Biochemist: The target is a DUF4178 domain-containing protein from Micromonosporaceae: MDMLIGCRLAAVTRLAWHWPGDPVDLTTGPVHLVVDDGRGLLFDGRSDWSLTIVPTDPGDEGWRSAYDYGYDGGRWVGRDASGEEPFASVIAGVLSGWNPEHDEVGQLVGGTLHVGDRAVRLGLWEGEVISYAAGRG

The starting nanobody is: QVQLQESGGGLVQAGGSLRLSCAASGYTGIFYYMGWYRQAPGKEREFVAAINFLGYITYADSVKGRFTISRDNAKNTVYLQMNSLKPEDTAVYYCAARRSSYEPLAYWGQGTQVTVSS

Modelled complex:
């Protein structure tokens, strides 16, 4: 969201679907970014494999309620991902840009978040949000 | 029909090494997740190591630094290199996979015995 450009990235929360007895997958699932004044962005996939980006207000955790359910022993697990790659390398950096990616029919399917002189790419794999460090520059 | 086949188990002295392989057949896609689990007599099956479709790797604390998981997507095969083996590593080792994050582990191999002697 352009309104967050110039703010410092303060925290990243990641959600993952988890089956008991297995490790939590740290690389897929919704991503919630929070900047230093408490505003956030929630990145999630739709059933049509497009990316949604939903702003969240400072102090409002209501976005979590969409993930407050389980099925057949599995459930969503949230965690602080600020110390995990790719986000650890960009925490406390200033958001400097967002470059969206669209597929051939014009649907949003990802983008590159620029934080200082570093970047994180967000994308989708079969409707699930994936993330990885982008090249410098 | 999807099948997982483990190989490479056996008897080894403590401090030794073994390399396990798990080959998948009957599936032409990339599994979301492939992992190794083990079960010693009288104990519950426990997680050992896993790799997801992006190459993200997770280890159980008891094997970190000693075991290495890797994969070859062209062969639909995952490997477990086990170094510095201890008697406590003795177990039947199972390969398991799921096609998606929401699917439980539906695909299991038959298991391969690893025995580590003192």

All structures and binding changes discussed here are computed predictions, not experimental observations.

Numbering sequentially along each chain, what does Tyr56→Gly in the binder's CDR2 do?

Structural biologist: It reduces predicted binding. Tyr56 rests against the target's Leu26 and Thr27, and glycine has no side chain to offer them. The mutant cannot be placed reliably on the target, so lost packing is only an inferred cause.

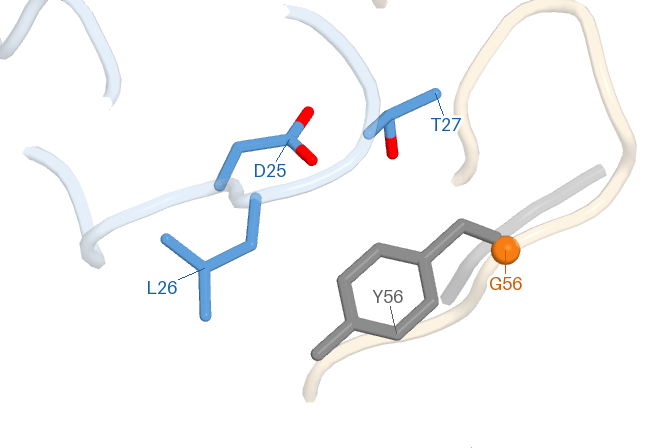
Tyr56→Gly, with the old side chain in gray, the new residue in orange and target Asp25, Leu26 and Thr27 in blue. These views use one predicted model apiece and draw its polar contacts as dashes; a bond that most other predictions lack is treated as absent in the text.

Biochemist: What about Leu54→Tyr with Tyr56→Asn, in the same loop?

Structural biologist: Predicted binding is reduced, with no dependable pose. In the parent, Leu54 touches target Ile130. A bulkier ring might fit poorly there, or the small, polar Asn56 might fail to replace tyrosine's packing.

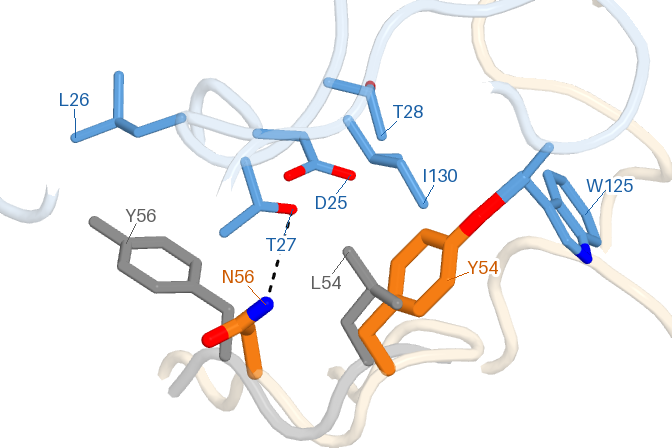
Leu54→Tyr and Tyr56→Asn near target Leu26, Thr27 and Ile130.

Biochemist: And Glu103→Ile with Leu105→Pro, in CDR3?

Structural biologist: This pair also reduces predicted binding. Glu103 has a backbone hydrogen bond with target Trp19, while Leu105 only grazes target Asp22. A branched residue and a proline could distort the loop, but the mutant's placement is too uncertain to tell.

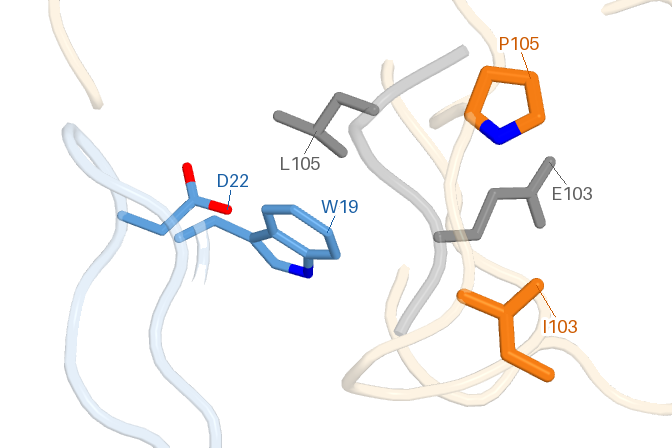
Glu103→Ile and Leu105→Pro beside target Trp19 and Asp22.

Biochemist: How do Ser101→Gly and Pro104→Gly fare together?

Structural biologist: Predicted binding is reduced. In the parent's CDR3, Ser101 hydrogen-bonds to target Glu128 and has a backbone bond with target Trp19, against which Pro104 lies. No clear pose emerges with the glycines, which remove a hydroxyl and a ring and may loosen the loop.

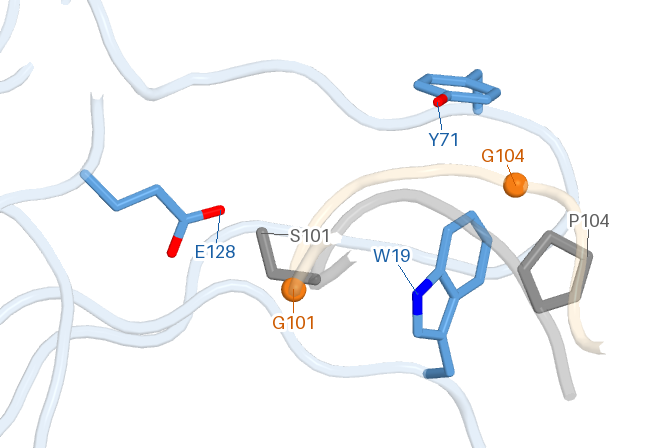
Ser101→Gly and Pro104→Gly with target Trp19, Tyr71 and Glu128.

Biochemist: What of Ser101→Leu with Tyr102→Asn?

Structural biologist: Again predicted binding is reduced, and the new contacts are uncertain. Leucine lacks the hydroxyl that bonds to target Glu128, and asparagine probably cannot cover target Trp17 and Trp76 as Tyr102 does.

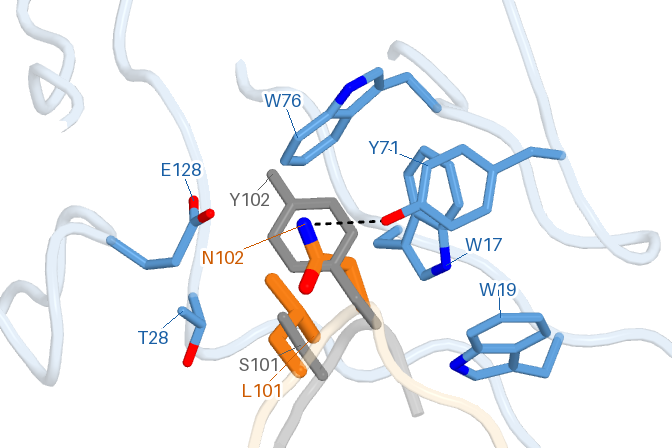
Ser101→Leu and Tyr102→Asn near target Trp17, Trp76 and Glu128.

Biochemist: Take Thr58→Phe in CDR2 with Arg98→Tyr in CDR3.

Structural biologist: That mutant has reduced predicted binding and no trustworthy pose, so the starting design remains the parent. Thr58 touches target Pro23, while Arg98 lies against target Trp19 and forms a salt bridge with Asp22. Losing that charge pair is a plausible cause, though the substitutions aren't separated.

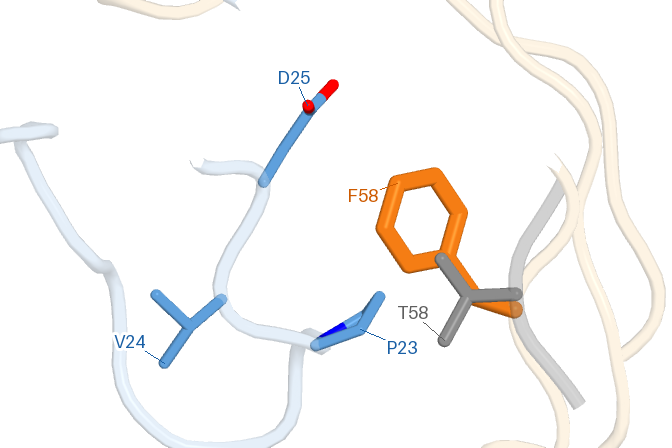
Thr58→Phe beside target Pro23, Val24 and Asp25.

Biochemist: And Thr58→Trp alone?

Structural biologist: Predicted binding is greatly improved, and this mutant becomes the parent. Where threonine meets only target Pro23, tryptophan spans Pro23 and Asp25, so its broad ring seems to cover this target loop better. The binder's Ser101 also gains a backbone hydrogen bond with target Glu128.

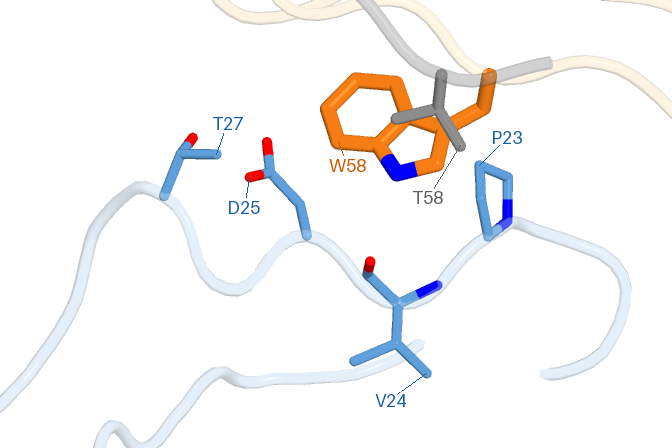
Thr58→Trp beside target Pro23, Val24, Asp25 and Thr27.

Biochemist: What happens with Ser101→Asp and Glu103→Asp?

Structural biologist: Predicted binding is sharply reduced. Asp101 keeps the backbone bond with target Trp19, but trades the hydrogen bonds to target Glu128 for a close approach of two negative charges, which probably repel. Asp103 loses its position's backbone bond with Trp19. Elsewhere, binder Phe53 leaves target Ile130, and binder Tyr102 picks up contact with Glu128.

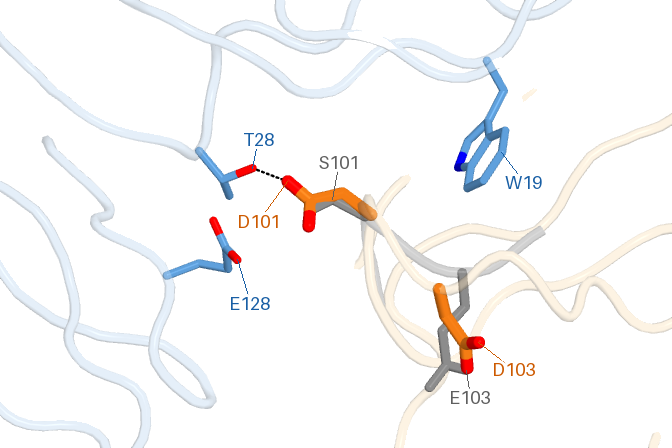
Ser101→Asp and Glu103→Asp with target Trp19, Thr28 and Glu128.

Biochemist: How about Phe53→Arg in CDR2?

Structural biologist: It greatly reduces predicted binding. Phenylalanine nestles against the target's Thr28, Trp125 and Ile130, whereas arginine retains only Trp125. This largely nonpolar patch appears to suit an aromatic ring better than a flexible, charged chain.

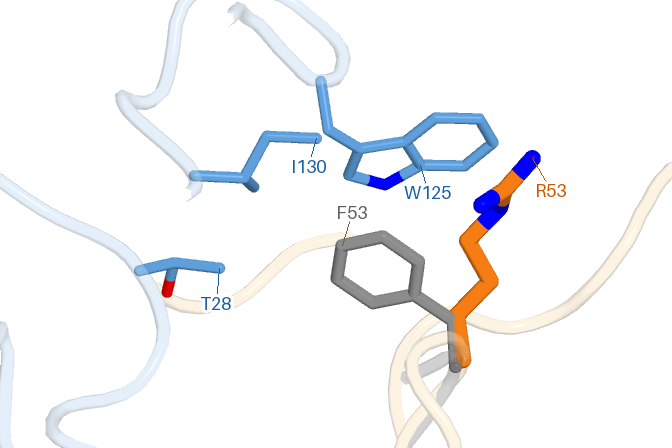
Phe53→Arg near target Thr28, Trp125 and Ile130.

Biochemist: What do Ser101→Lys and Tyr102→Lys do?

Structural biologist: They improve predicted binding, and both join Trp58 in the parent. Lys101 keeps the backbone bond with target Trp19, gives up serine's bonds to Glu128, packs against Ala16, Trp17 and Glu128, and hydrogen-bonds to Thr28. Its positive charge plausibly suits this acidic neighborhood.

Lys102 retains tyrosine's contact with target Trp17 and adds packing against Tyr71 and Trp76, a hydrogen bond to Tyr69 and a backbone bond with Tyr71. Binder Tyr32 loses its packing against target Asp25. Neither lysine can take the credit alone.

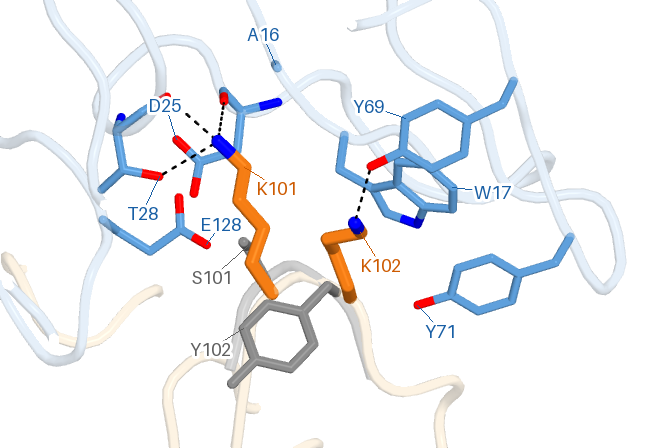
Ser101→Lys and Tyr102→Lys among target Ala16, Trp17, Thr28, Tyr69, Tyr71 and Glu128.

Biochemist: And Tyr32→His in CDR1 with Leu105→Phe in CDR3?

Structural biologist: Predicted binding is reduced. Tyr32 hydrogen-bonds to target Asp25 and Thr28 and leans on Thr28 and Trp125, but histidine keeps only the Thr28 packing, perhaps because it is shorter. Phe105 finds no lasting contact. New contacts from the binder's Ile30, Tyr33 and Tyr37 apparently don't compensate.

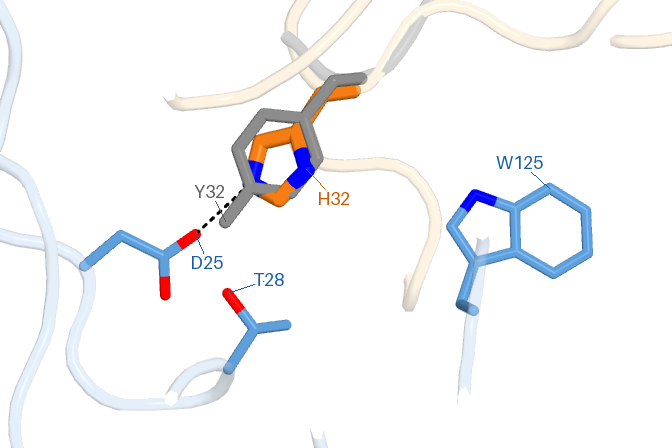
Tyr32→His beside target Asp25, Thr28 and Trp125.

Biochemist: What about Asn52→Asp with Phe53→Leu, both in CDR2?

Structural biologist: Here predicted binding is greatly reduced, and no reliable complex emerges. Asn52 hydrogen-bonds to target Asp25 and Thr27, so aspartate would put one acid beside another. Leucine may also cover target Thr28 and Trp125 less well than phenylalanine.

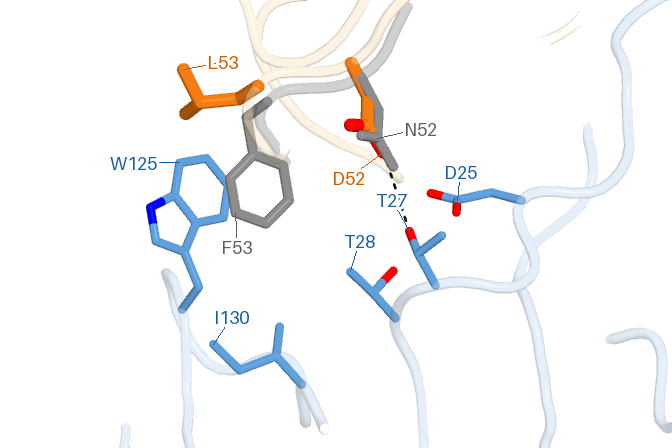
Asn52→Asp and Phe53→Leu with target Asp25, Thr27, Thr28 and Trp125.

Biochemist: How does Tyr33→Pro in CDR1 fare with Tyr56→Met?

Structural biologist: The combination reduces predicted binding. Met56 still touches target Thr27, but Pro33 loses tyrosine's contact with target Pro23. The binder's lysines also lose packing against target Ala16 and Glu128 and the backbone bond with Tyr71, suggesting a disturbance that reaches CDR3.

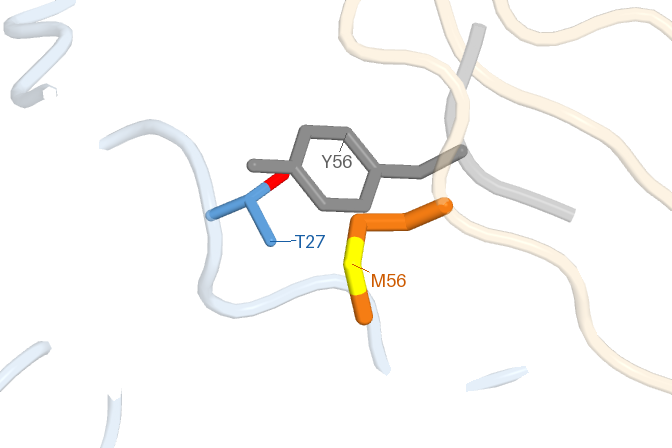
Tyr56→Met beside target Thr27.

Biochemist: And Trp58→Met?

Structural biologist: Predicted binding is reduced. Like the original threonine, methionine reaches target Pro23 but not Asp25, supporting the idea that tryptophan's breadth matters. Binder Tyr33 also loses contact with Pro23, and Lys101 with target Ala16.

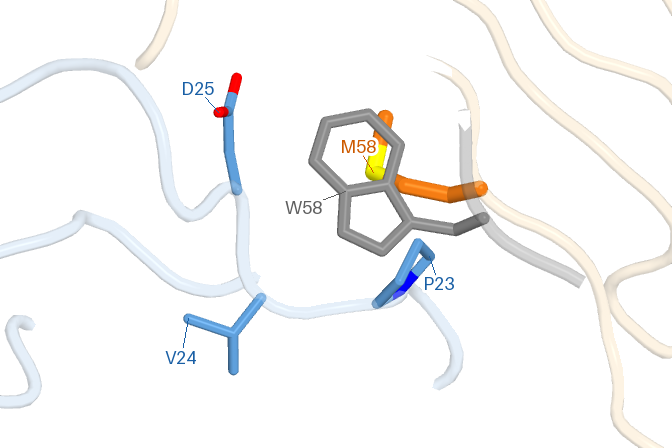
Trp58→Met near target Pro23, Val24 and Asp25.

Biochemist: What comes of Phe53→Trp with Tyr56→Phe?

Structural biologist: Reduced predicted binding, which the contacts don't explain. Trp53 keeps target Thr28 and Trp125 and adds Ile130, which Phe53 no longer reaches in this parent. Phe56 meets target Thr27 just as tyrosine does.

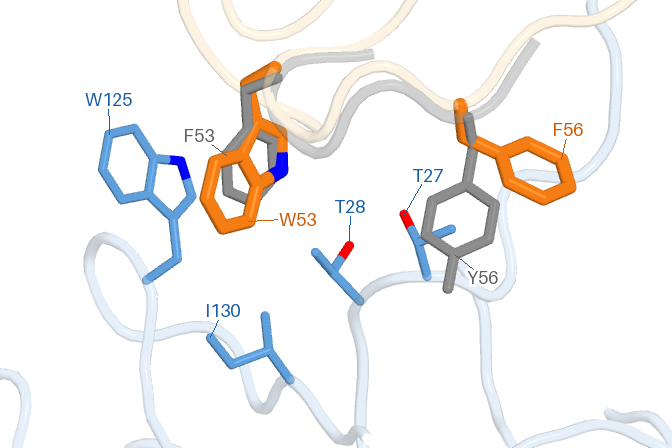
Phe53→Trp and Tyr56→Phe with target Thr27, Thr28, Trp125 and Ile130.

Biochemist: How about Ile30→Thr in CDR1 with Glu103→Asp?

Structural biologist: Predicted binding is improved, and both substitutions pass into the parent. Thr30 settles against target Trp125, which isoleucine only brushes, while Asp103 gives up the backbone bond with target Trp19 and hardly touches it. Binder Lys101 exchanges packing against target Ala16 for Asp25. Either substitution could be responsible, but the result suggests Asp101 is the main liability in the earlier double-aspartate mutant.

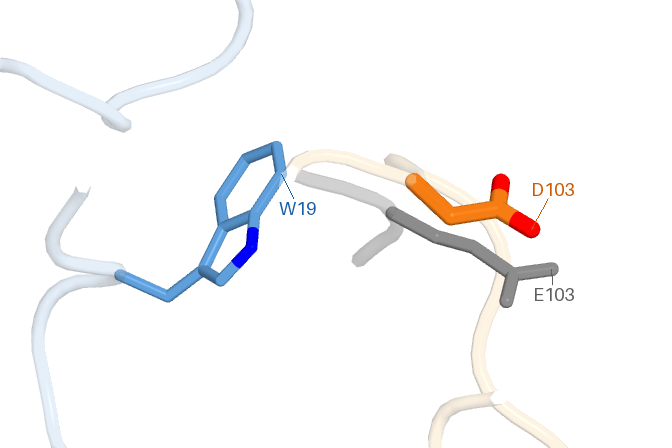
Glu103→Asp beside target Trp19.

Biochemist: What does Arg98→Lys do?

Structural biologist: It reduces predicted binding. The salt bridge with target Asp22 survives, but the packing against Trp19 goes, so arginine's flat guanidinium group seems to supply more than charge. The backbone bond with Trp19 also shifts from binder Lys101 to Lys102, which lets go of target Tyr71.

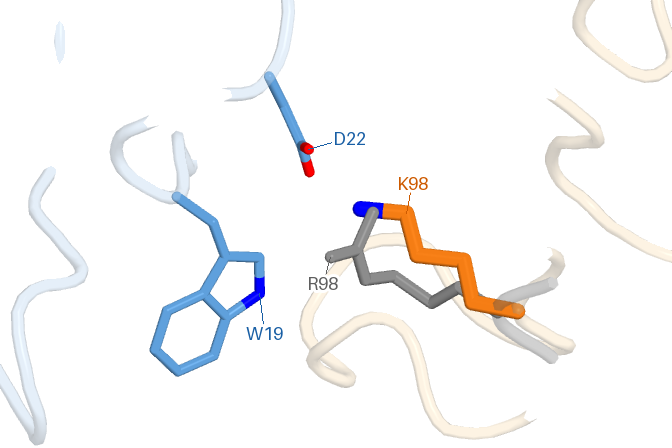
Arg98→Lys with target Trp19 and Asp22.

Biochemist: And Tyr32→Leu with Lys102→Leu?

Structural biologist: Predicted binding is strongly reduced. Leu32 keeps target Trp125 but loses Asp25 and Thr28. Leu102 leaves the target's Trp17, Tyr69, Tyr71 and Trp76, merely skimming Trp19 and Glu128. Binder Thr30 and Tyr37 lose contacts too. Leucine probably lacks the reach and hydrogen bonding needed at one or both sites.

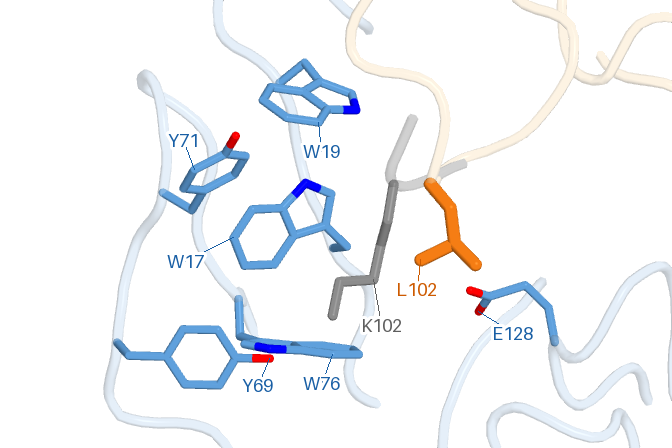
Lys102→Leu among target Trp17, Trp19, Tyr69, Tyr71, Trp76 and Glu128.

Biochemist: Which design is best overall?

Structural biologist: The one carrying Ile30→Thr, Thr58→Trp, Ser101→Lys, Tyr102→Lys and Glu103→Asp. Its interface is modelled with confidence, and its predicted binding is greatly improved over the start. Its sequence is: QVQLQESGGGLVQAGGSLRLSCAASGYTGTFYYMGWYRQAPGKEREFVAAINFLGYIWYADSVKGRFTISRDNAKNTVYLQMNSLKPEDTAVYYCAARRSKKDPLAYWGQGTQVTVSS

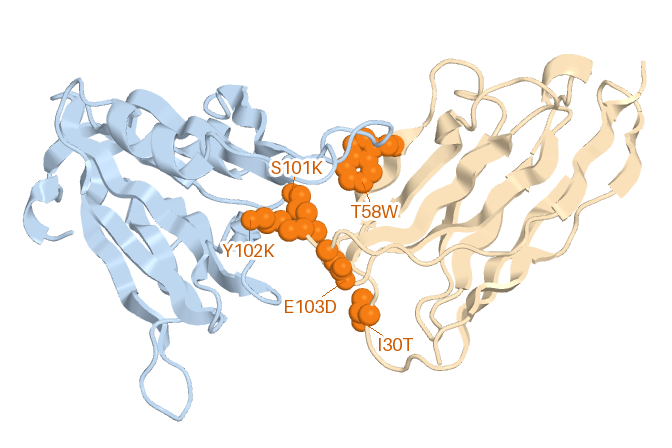
The whole final complex, with the target pale blue, the binder pale orange and side chains that differ from the start as orange spheres.

Biochemist: So what does this target want from a binder?

Structural biologist: The predictions favor broad rings and hydrogen-bond donors along the target's loop from Asp22 to Thr28. On the binder, that means tryptophan at 58, the clearest single gain, with Tyr32, Asn52 and Tyr56, supported by Tyr33 and the framework's Tyr37 and Phe47. Phe53 and Thr30 cover target Trp125.

In CDR3 they favor long, positive side chains: arginine at 98 for target Trp19 and Asp22, and the lysine pair, with 101 near target Asp25 and Glu128 and 102 among the target's aromatic rings.

They disfavor arginine at 53, lysine at 98, methionine at 58 and glycine at 56. Paired substitutions also argue, less directly, against acids at 52 or 101, shorter side chains at 32 or 102, and glycines at 101 and 104.